# Fitting a minibinder to a mycobacterial ABM domain

An exposed β-strand edge poses a chemical problem: its backbone groups can hydrogen-bond to water, so a partner must replace that water with well-aligned bonds while fitting the oily and charged side chains nearby. Here a 65-residue minibinder approaches such a site on an ABM domain-containing protein from Mycobacteroides.

Target sequence: MLNPDSVLAPVPPAAPPPRPSSTLVYVTGEVTAKLGAEETVWGQLNVLLERTRYDRGNLRYEIFRDAGDPGHFLVHQTWKTPQHLHRHLRSEPVARCIGAIRAAAQVPLALTVCDVQRAHTKPAPTGKRP

Starting binder: MEIEEEIIYNGKKFKIKFEVVPDDDDDDEIITVEIKSDGFSFDIYSKNLEIARLILKSIMKLLAQ

Here is the predicted structure of the unmutated complex.
């Protein structure tokens, strides 16, 4: 089956597949609204927060508004699995929020997504290596 | 390994930079994906290629609406 949006066909053997439920996904986002659009962006983020409380696999969804810059916002999220984040990113509330932000953002939306391994038995530090 | 491509997805242009950077510890490979589209820039950091590809697809679909 051909998938043209598969940018790469990975060749190198990856690490063993992650264990079920042991891979969290952390997301941090940052956006700055155009002058005059601050409440539009904040309102959309609040809609996402309210809806996301009921999304399967959402462990944390926090939105922050910069006290010194009312048009600057941060979003922090934690998801139980990458599949749950995938469903969220494809959801109607996110699509509406991104559409509104595209029209209202002064600085490009920056989003960082990291997978996090938490289900190990001990976080005992193995000496760091440079 | 680094691959940089421009692609058209659902009528919208994306510039995607894909890298695999081995960790000196040997037990991690870091996959980084930078996705740029008009007005947006996204970064993915992952130790799992399947996760990185899933999230990349989600971001592209979201931005191409």
């Amino acid at each position: 089956m051909l998938n043209p949006d598969s940018v790469l066909a990975p060749v190198p053997p990856a690490a063993p597949p992650p264990r079920p439920s042991s891979t969290l996904v952390y997301v941090t986002g940052e956006v700055t609204a155009k002058l005059g659009a601050e409440e539009t962006v904040w309102g959309q983020l609040n809609v996402l927060l309210e809806r996301t409380r009921y999304d399967r696999g959402n462990l944390r969804y926090e939105i922050f508004r910069d006290a010194g810059d009312p048009g600057h916002f941060l979003v922090h999220q934690t998801w139980k699995t990458p599949q749950h984040l995938h469903r969220h990113l494809r959801s109607e509330p996110v699509a509406r929020c991104i559409g509104a932000i595209r029209a209202a953002a002064q600085v490009p939306l920056a989003l960082t997504v990291c997978d996090v391994q938490r289900a190990h038995t001990k976080p005992a530090p193995t000496g760091k290596r440079p | 390994m680094e691959i940089e491509e421009e692609i058209i997805y659902n009528g919208k242009k994306f510039k995607i930079k894909f890298e695999v950077v081995p960790d000196d510890d040997d037990d991690d490979e870091i996959i980084t994906v930078e996705i740029k589209s008009d007005g947006f820039s996204f970064d993915i950091y992952s130790k799992n290629l399947e996760i990185a590809r899933l999230i990349l697809k989600s971001i592209m679909k979201l931005l191409a609406q």

All structures and effects described here come from computational prediction and may not reflect real binding.

Initially, the binder's fourth strand pairs with the target strand from Leu109 to Asp115, while its helix lies against target residues Pro82 to Ile98. Mutations always refer to the binder, and each mutant is compared with the working design, the best so far.

## p.Ile3Val

Ile3, in the first strand, makes no steady target contact. This mutant is predicted to bind about as strongly as the working design, and is not kept. It has no reliable pose, so the effect of removing one carbon cannot be traced structurally.

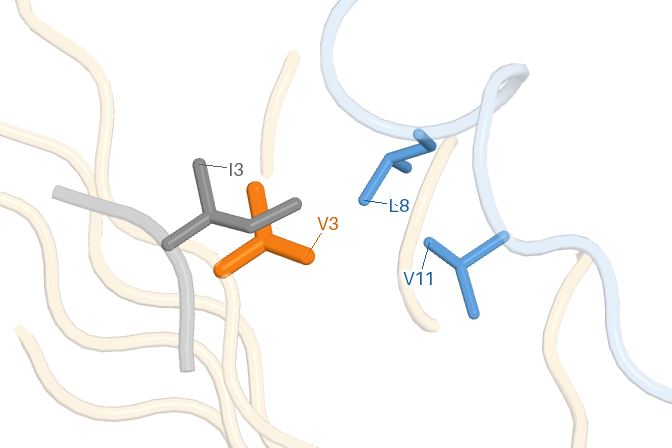
p.Ile3Val near target Leu8 and Val11, with the old side chain gray, the new one orange and target residues blue. Throughout, dashed lines are the polar contacts of just the one model drawn; some don't hold up in repeat predictions, and the text doesn't count them.

## p.Asn48Tyr

Loop residue Asn48 rests on target Pro18. Predicted binding stays put, and asparagine remains. The pose shifts and tyrosine meets target Pro20 and Asp115, apparently trading one contact for others of similar worth.

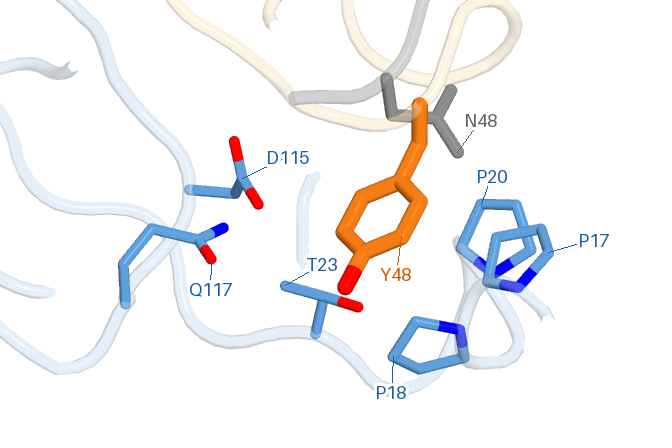
p.Asn48Tyr with target Pro18, Pro20 and Asp115.

## p.Arg53Met/p.Lys57Arg/p.Ile59Phe

These helix residues only graze the target: Arg53 at Ser6, Leu8 and Pro10, Lys57 at Asp5, and Ile59 at Leu89. In the model, the combination appears to impair binding, and it is dropped. Without a dependable pose, the cause stays open.

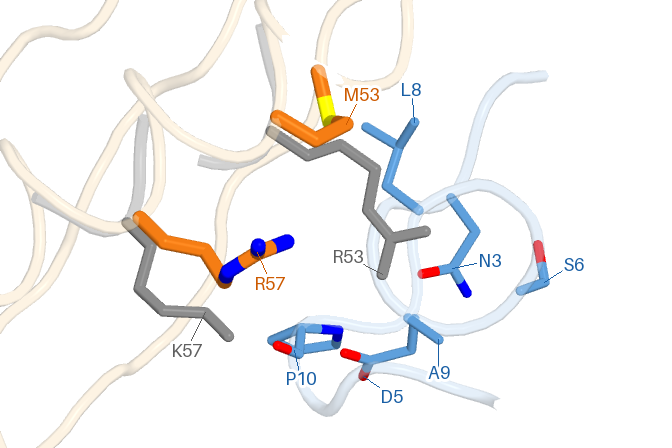
p.Arg53Met and p.Lys57Arg near target Asp5, Ser6, Leu8 and Pro10.

## p.Glu29Tyr/p.Ser41Ile

Glu29, in the third strand, brushes target Ala14, and Ser41, in the fourth, pairs its backbone with target Leu109. The mutant should bind more avidly, and becomes the working design.

Ile41 keeps the pairing, Tyr29 finds no steady partner, and binder Arg53 gains a hydrogen bond to the backbone of target Asp5. Isoleucine's β-branched side chain suits strands and may steady this edge, although neither mutation is tested alone.

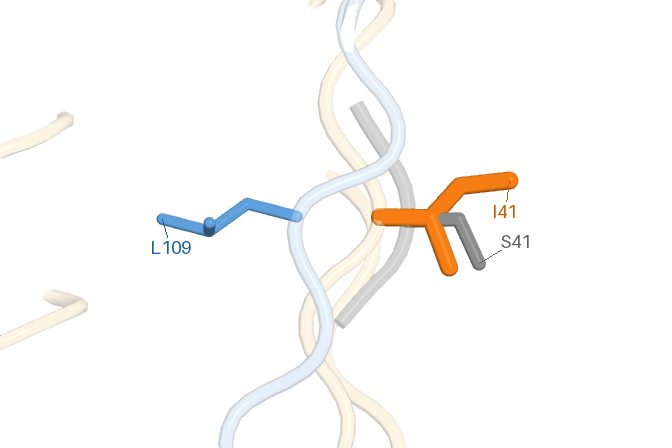
p.Ser41Ile beside target Leu109.

## p.Phe42Leu/p.Ser58Gly/p.Leu62Met

Strand residue Phe42 packs against target Leu109 and Leu111. On the helix, Ser58 hydrogen-bonds to target His86 and touches Leu89, while Leu62 covers target Val94, Ala95 and Ile98. Predicted affinity goes up, and all three mutations are carried forward.

Leu42 retains target Leu111, Gly58 bonds to His86 through its backbone, and flexible Met62 reaches Leu89, Val94 and Ile98. Binder Gly39 now pairs with target Leu109, Ile41 meets target Pro108, and a backbone bond to target Arg102 passes from binder Leu63 to Asp38. Less bulk at 42 and 58 may let strand and helix settle together.

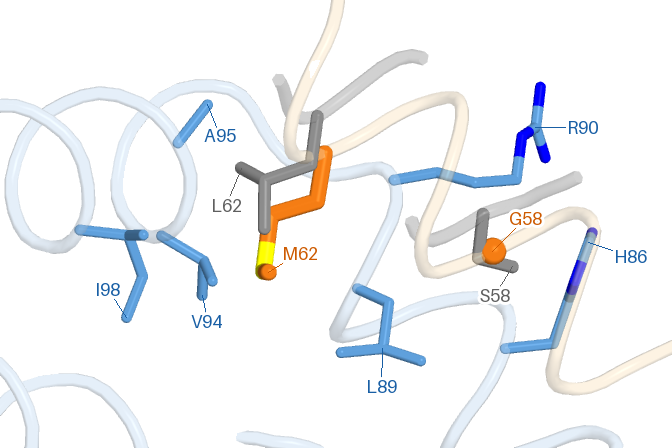
p.Leu62Met and p.Ser58Gly with target His86, Leu89, Val94 and Ile98.

## p.Met1Trp/p.Asn48Ile/p.Lys57Ile

Met1 has no steady partner, Asn48 touches target Pro18, and Lys57 now forms a salt bridge with target Asp5. This mutant is expected to bind far more weakly, and is discarded. No reliable pose emerges. Isoleucine cannot form the salt bridge, but that alone does not establish the cause.

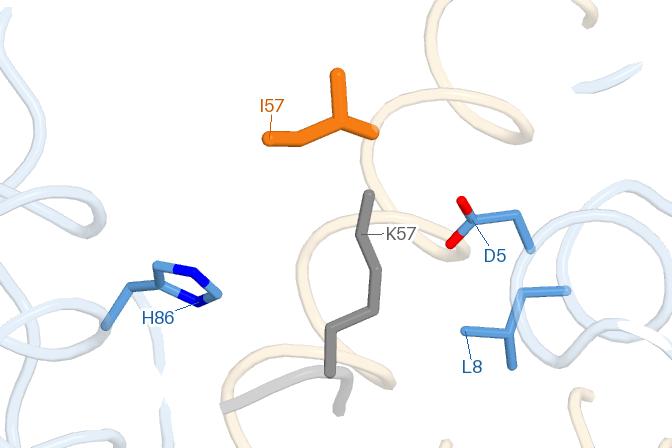
p.Lys57Ile, overlaid on the working design's pose, near target Asp5, Leu8 and His86.

## p.Asp28Gln/p.Phe40Gly/p.Gln65His

Asp28 lacks a steady contact, strand residue Phe40 lies on target Leu109 and Leu111, and terminal Gln65 touches target Ala95. Predicted binding goes down, so the working design stands.

Gln28 remains free, His65 keeps target Ala95, and binder Tyr29 gains target Ala15. Gly40, however, only skims target Arg102 and Pro108, and binder Gly39 and Ile41 lose their pairing with Leu109. Replacing an aromatic ring with flexible glycine plausibly frays the strand.

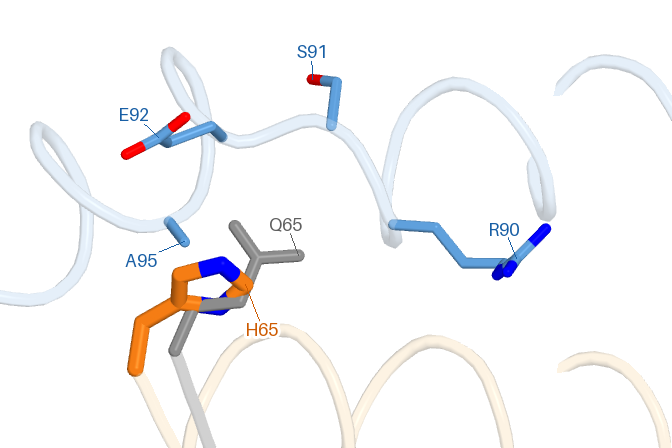
p.Gln65His near target Arg90, Glu92 and Ala95.

## p.Met1Val/p.Ile44Phe/p.Met60Trp

Met1 is free of steady contacts, strand residue Ile44 grazes target Val113, and helix residue Met60 rests on target Pro4. These mutations appear to weaken modelled binding and are set aside.

Val1 stays free, Phe44 packs against Val113, and Trp60 keeps Pro4. Meanwhile binder Ile55 loses target Val113, and binder Glu5 and Ile7 lose target Val7. The larger rings may displace existing contacts.

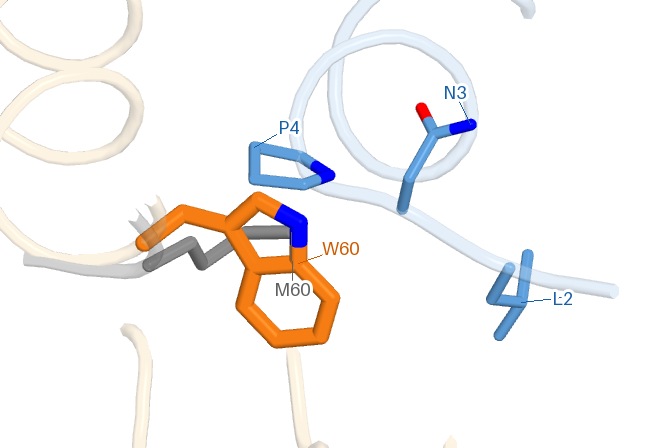
p.Met60Trp near target Leu2, Asn3 and Pro4.

## p.Lys61Thr

Helix residue Lys61 lies against target Arg90. The mutant should bind more avidly, and becomes the working design. Threonine still touches Arg90, though binder Lys47 loses a backbone bond to target Asp115. This single mutation likely helps by removing a positive charge from beside another.

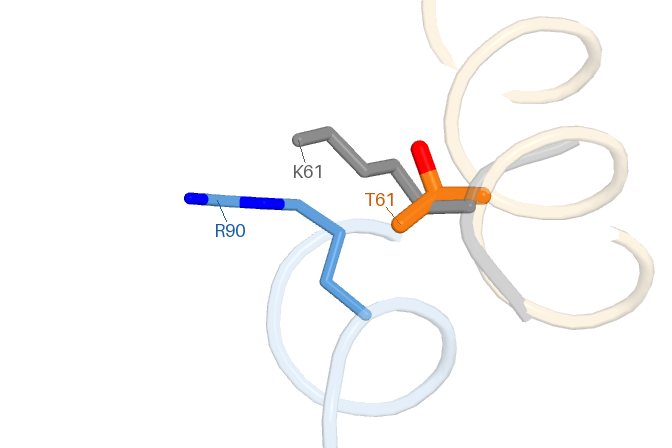
p.Lys61Thr beside target Arg90.

## p.Glu50Phe/p.Leu63Glu/p.Gln65Asn

On the helix, Glu50 has no steady partner and Leu63 packs against target Arg102. Gln65 touches target Ala95 and hydrogen-bonds to the Arg90 backbone. Predicted affinity falls sharply, and the set is rejected.

The pose is too uncertain to assign a cause. Glutamate might seem a natural partner for arginine, but leucine may instead serve to cover its hydrocarbon stem.

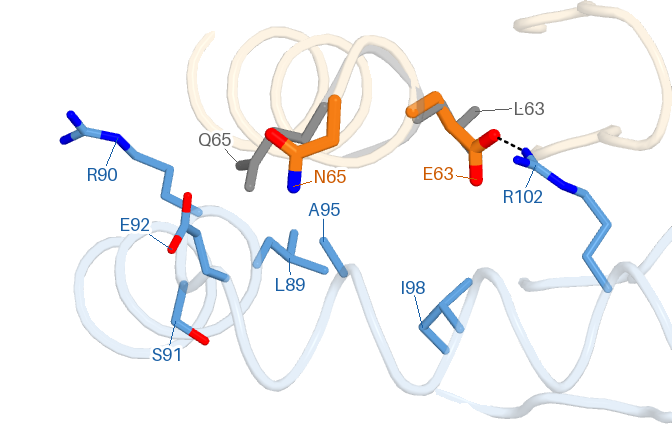
p.Gln65Asn and p.Leu63Glu near target Arg90, Ala95 and Arg102.

## p.Glu5Phe/p.Lys57Glu

Glu5, in the first strand, brushes target Val7, and Lys57 makes its salt bridge with target Asp5. This mutant is predicted to bind about as strongly as the working design, which is retained.

Phe5 finds no steady partner, while Glu57 hydrogen-bonds to target His86 and binder Thr61 to target Arg90. Binder Leu54 loses its bond to His86, and contacts with target Pro4 and Val7 disappear. The salt bridge thus seems replaceable, at least when other polar contacts form.

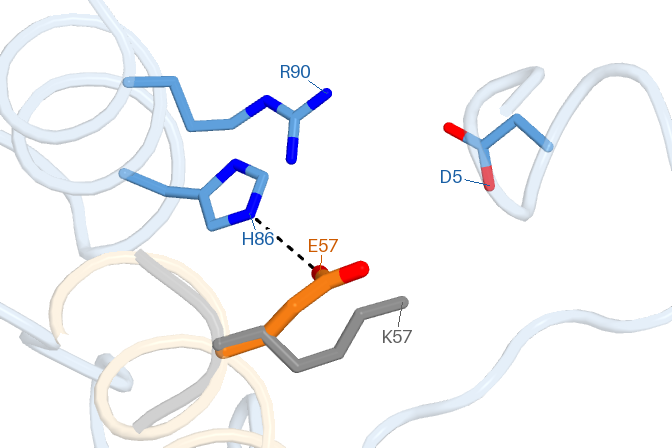
p.Lys57Glu with target Asp5, His86 and Arg90.

## p.Asp26Asn/p.Asp38Glu/p.Asp43Thr

Loop residue Asp26 has no steady contact, loop residue Asp38 makes a backbone bond to target Arg102, and strand residue Asp43 pairs with target Leu111 and Val113. Predicted binding rises, and all three mutations join the working design.

Asn26 grazes target Lys122, Glu38 adds a salt bridge to its Arg102 bond, and Thr43 preserves the pairing. Binder Phe18 also gains target Val7. Glutamate's extra reach and threonine's preference for strands could both contribute.

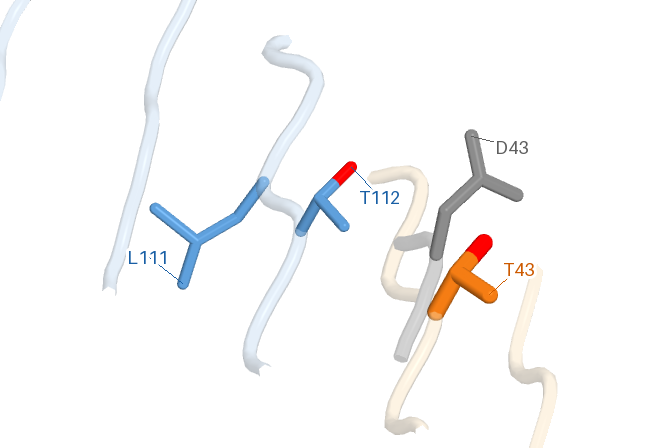
p.Asp43Thr beside target Leu111 and Thr112.

## p.Asp27Gly/p.Ile44Val/p.Ile59Val

Asp27, in the third strand, touches target Pro16, Ile44 skims target Val113, and Ile59 packs against target Leu89. Modelled binding appears essentially unaffected, and nothing is adopted.

The pose shifts and Gly27 loses Pro16, but both valines keep their predecessors' contacts. Slightly smaller aliphatic groups seem tolerable here.

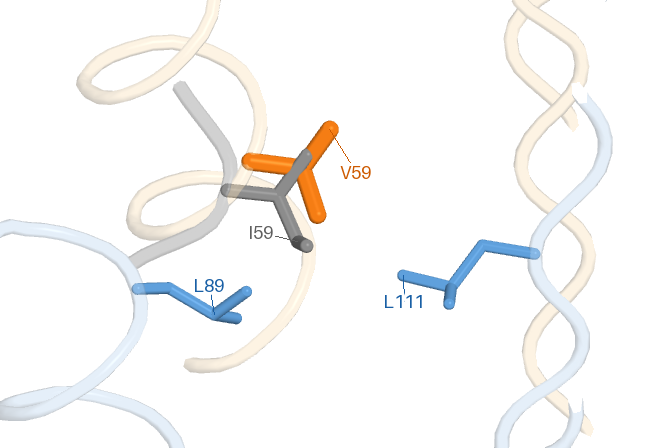
p.Ile59Val with target Leu89 and Leu111.

## p.Ile3Phe/p.Ile41Leu

Ile3 now grazes target Val7, while Ile41 touches target Pro108 and pairs with Leu109 and Leu111. The mutant should bind about as avidly as the working design, so both isoleucines stay.

Phe3 reaches target Leu2, and Leu41 gives up Pro108 but keeps both backbone partners. Pairing may matter more at 41 than exact side-chain shape or β-branching.

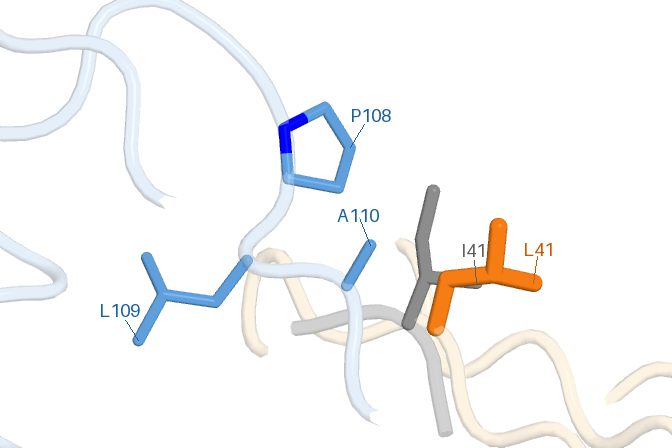
p.Ile41Leu near target Pro108, Leu109 and Ala110.

## p.Tyr29Ile/p.Gly58Asn/p.Ile59Trp

Tyr29 rests on target Ala15, Gly58 lightly contacts target His86, Leu89 and Arg90, and Ile59 packs against Leu89. Predicted affinity drops steeply, and the mutant is discarded.

Ile29 loses its contact, Asn58 presses on His86, and Trp59 reaches Leu89 and Leu111. The pose shifts, and binder Leu54 loses its backbone bond to target His86. Crowding under the helix is plausible: valine at 59 is tolerated, whereas both aromatic replacements occur in mutants predicted to be weaker.

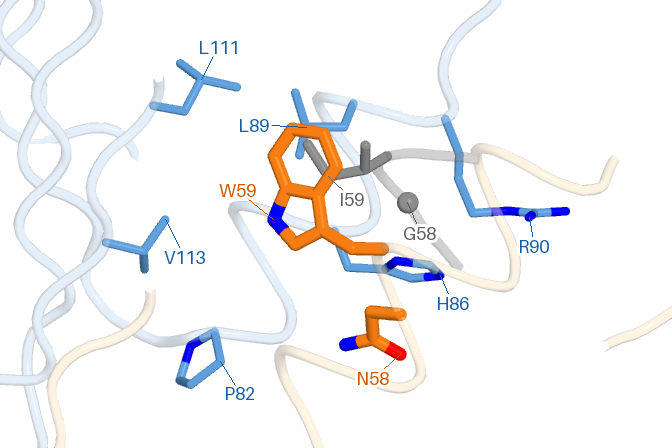
p.Ile59Trp and p.Gly58Asn with target His86, Leu89 and Leu111.

## p.Glu38Gln/p.Ile55Trp/p.Gln65Lys

Glu38 forms its salt bridge with target Arg102, helix residue Ile55 lies on target Val113, and Gln65 contacts target Ala95 and the Arg90 backbone. This mutant is expected to bind far more weakly, and is not kept.

Gln38 retains hydrogen bonds but loses the charge pairing. Lys65 adds a salt bridge with target Glu92, and Trp55 spreads across target Val25, Pro82, Leu85 and Val113 to Asp115. Yet binder Ile51 loses target Asp115, and Met62 loses target Leu89. Tryptophan may wedge the helix away, a reminder that more contacts need not mean a better fit.

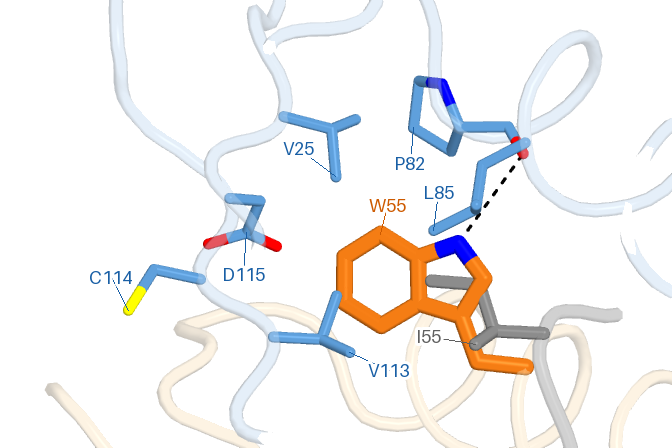
p.Ile55Trp among target Val25, Pro82, Leu85 and Val113.

## p.Met1Leu/p.Glu38Lys/p.Ser46Arg

Met1 brushes target Ala9, Glu38 engages target Arg102, and Ser46, ending the fourth strand, hydrogen-bonds to target Asp115. Predicted binding falls greatly, and the working design stands.

Leu1 meets target Pro10. Lys38 keeps the backbone bond but puts a positive charge where the salt bridge was. Arg46 merely packs against Asp115, and binder Tyr45 loses its pairing there. Disturbing both ends of the strand probably explains the decline.

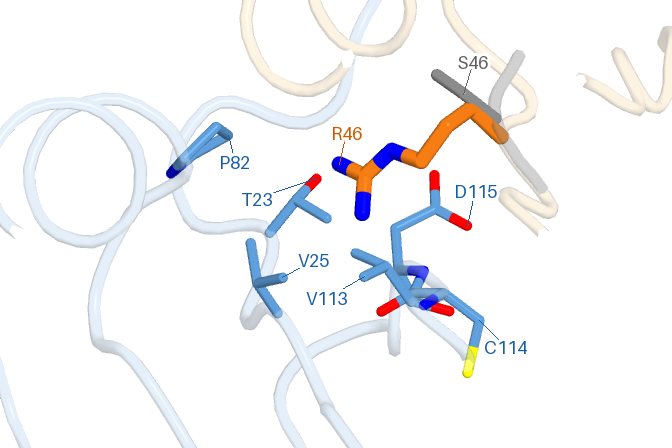
p.Ser46Arg near target Val113, Cys114 and Asp115.

## What this target wants

The best design carries p.Asp26Asn/p.Glu29Tyr/p.Asp38Glu/p.Ser41Ile/p.Phe42Leu/p.Asp43Thr/p.Ser58Gly/p.Lys61Thr/p.Leu62Met. It is predicted to bind far better than the starting binder, with a confidently modelled interface.

Final binder: MEIEEEIIYNGKKFKIKFEVVPDDDNDDYIITVEIKSEGFILTIYSKNLEIARLILKGIMTMLAQ

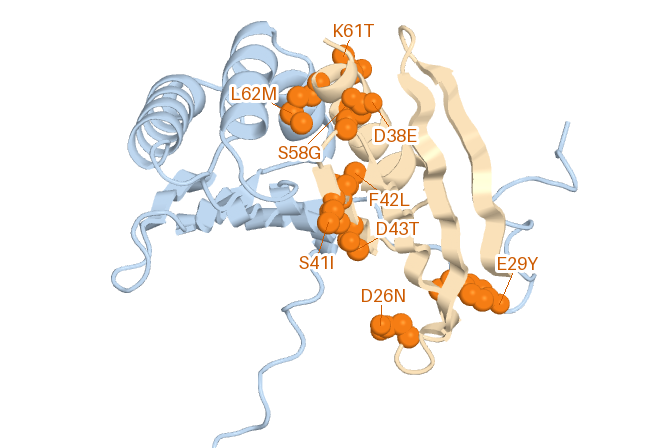
The final complex, with the target pale blue, the binder pale orange and changed side chains as orange spheres.

The predictions favor continuous backbone pairing from binder Gly39 to Tyr45 along target Leu109 to Asp115, with hydrophobic side chains at 40 to 42 and threonine at 43. At the strand's ends, they favor glutamate at 38 for target Arg102 and a small hydrogen-bonding residue at 46 for target Asp115.

On the binder helix, they favor moderate aliphatic groups at 55, 59 and 62 against target Val113, Leu89, Val94 and Ile98, little bulk at 58, and a neutral residue at 61 beside target Arg90. Only that last preference rests on a gain from a single mutation; the others are inferred from grouped mutations and retained contacts.

The predictions argue against glycine at 40, large rings at 55 or 59, and positive charges facing the target's arginines.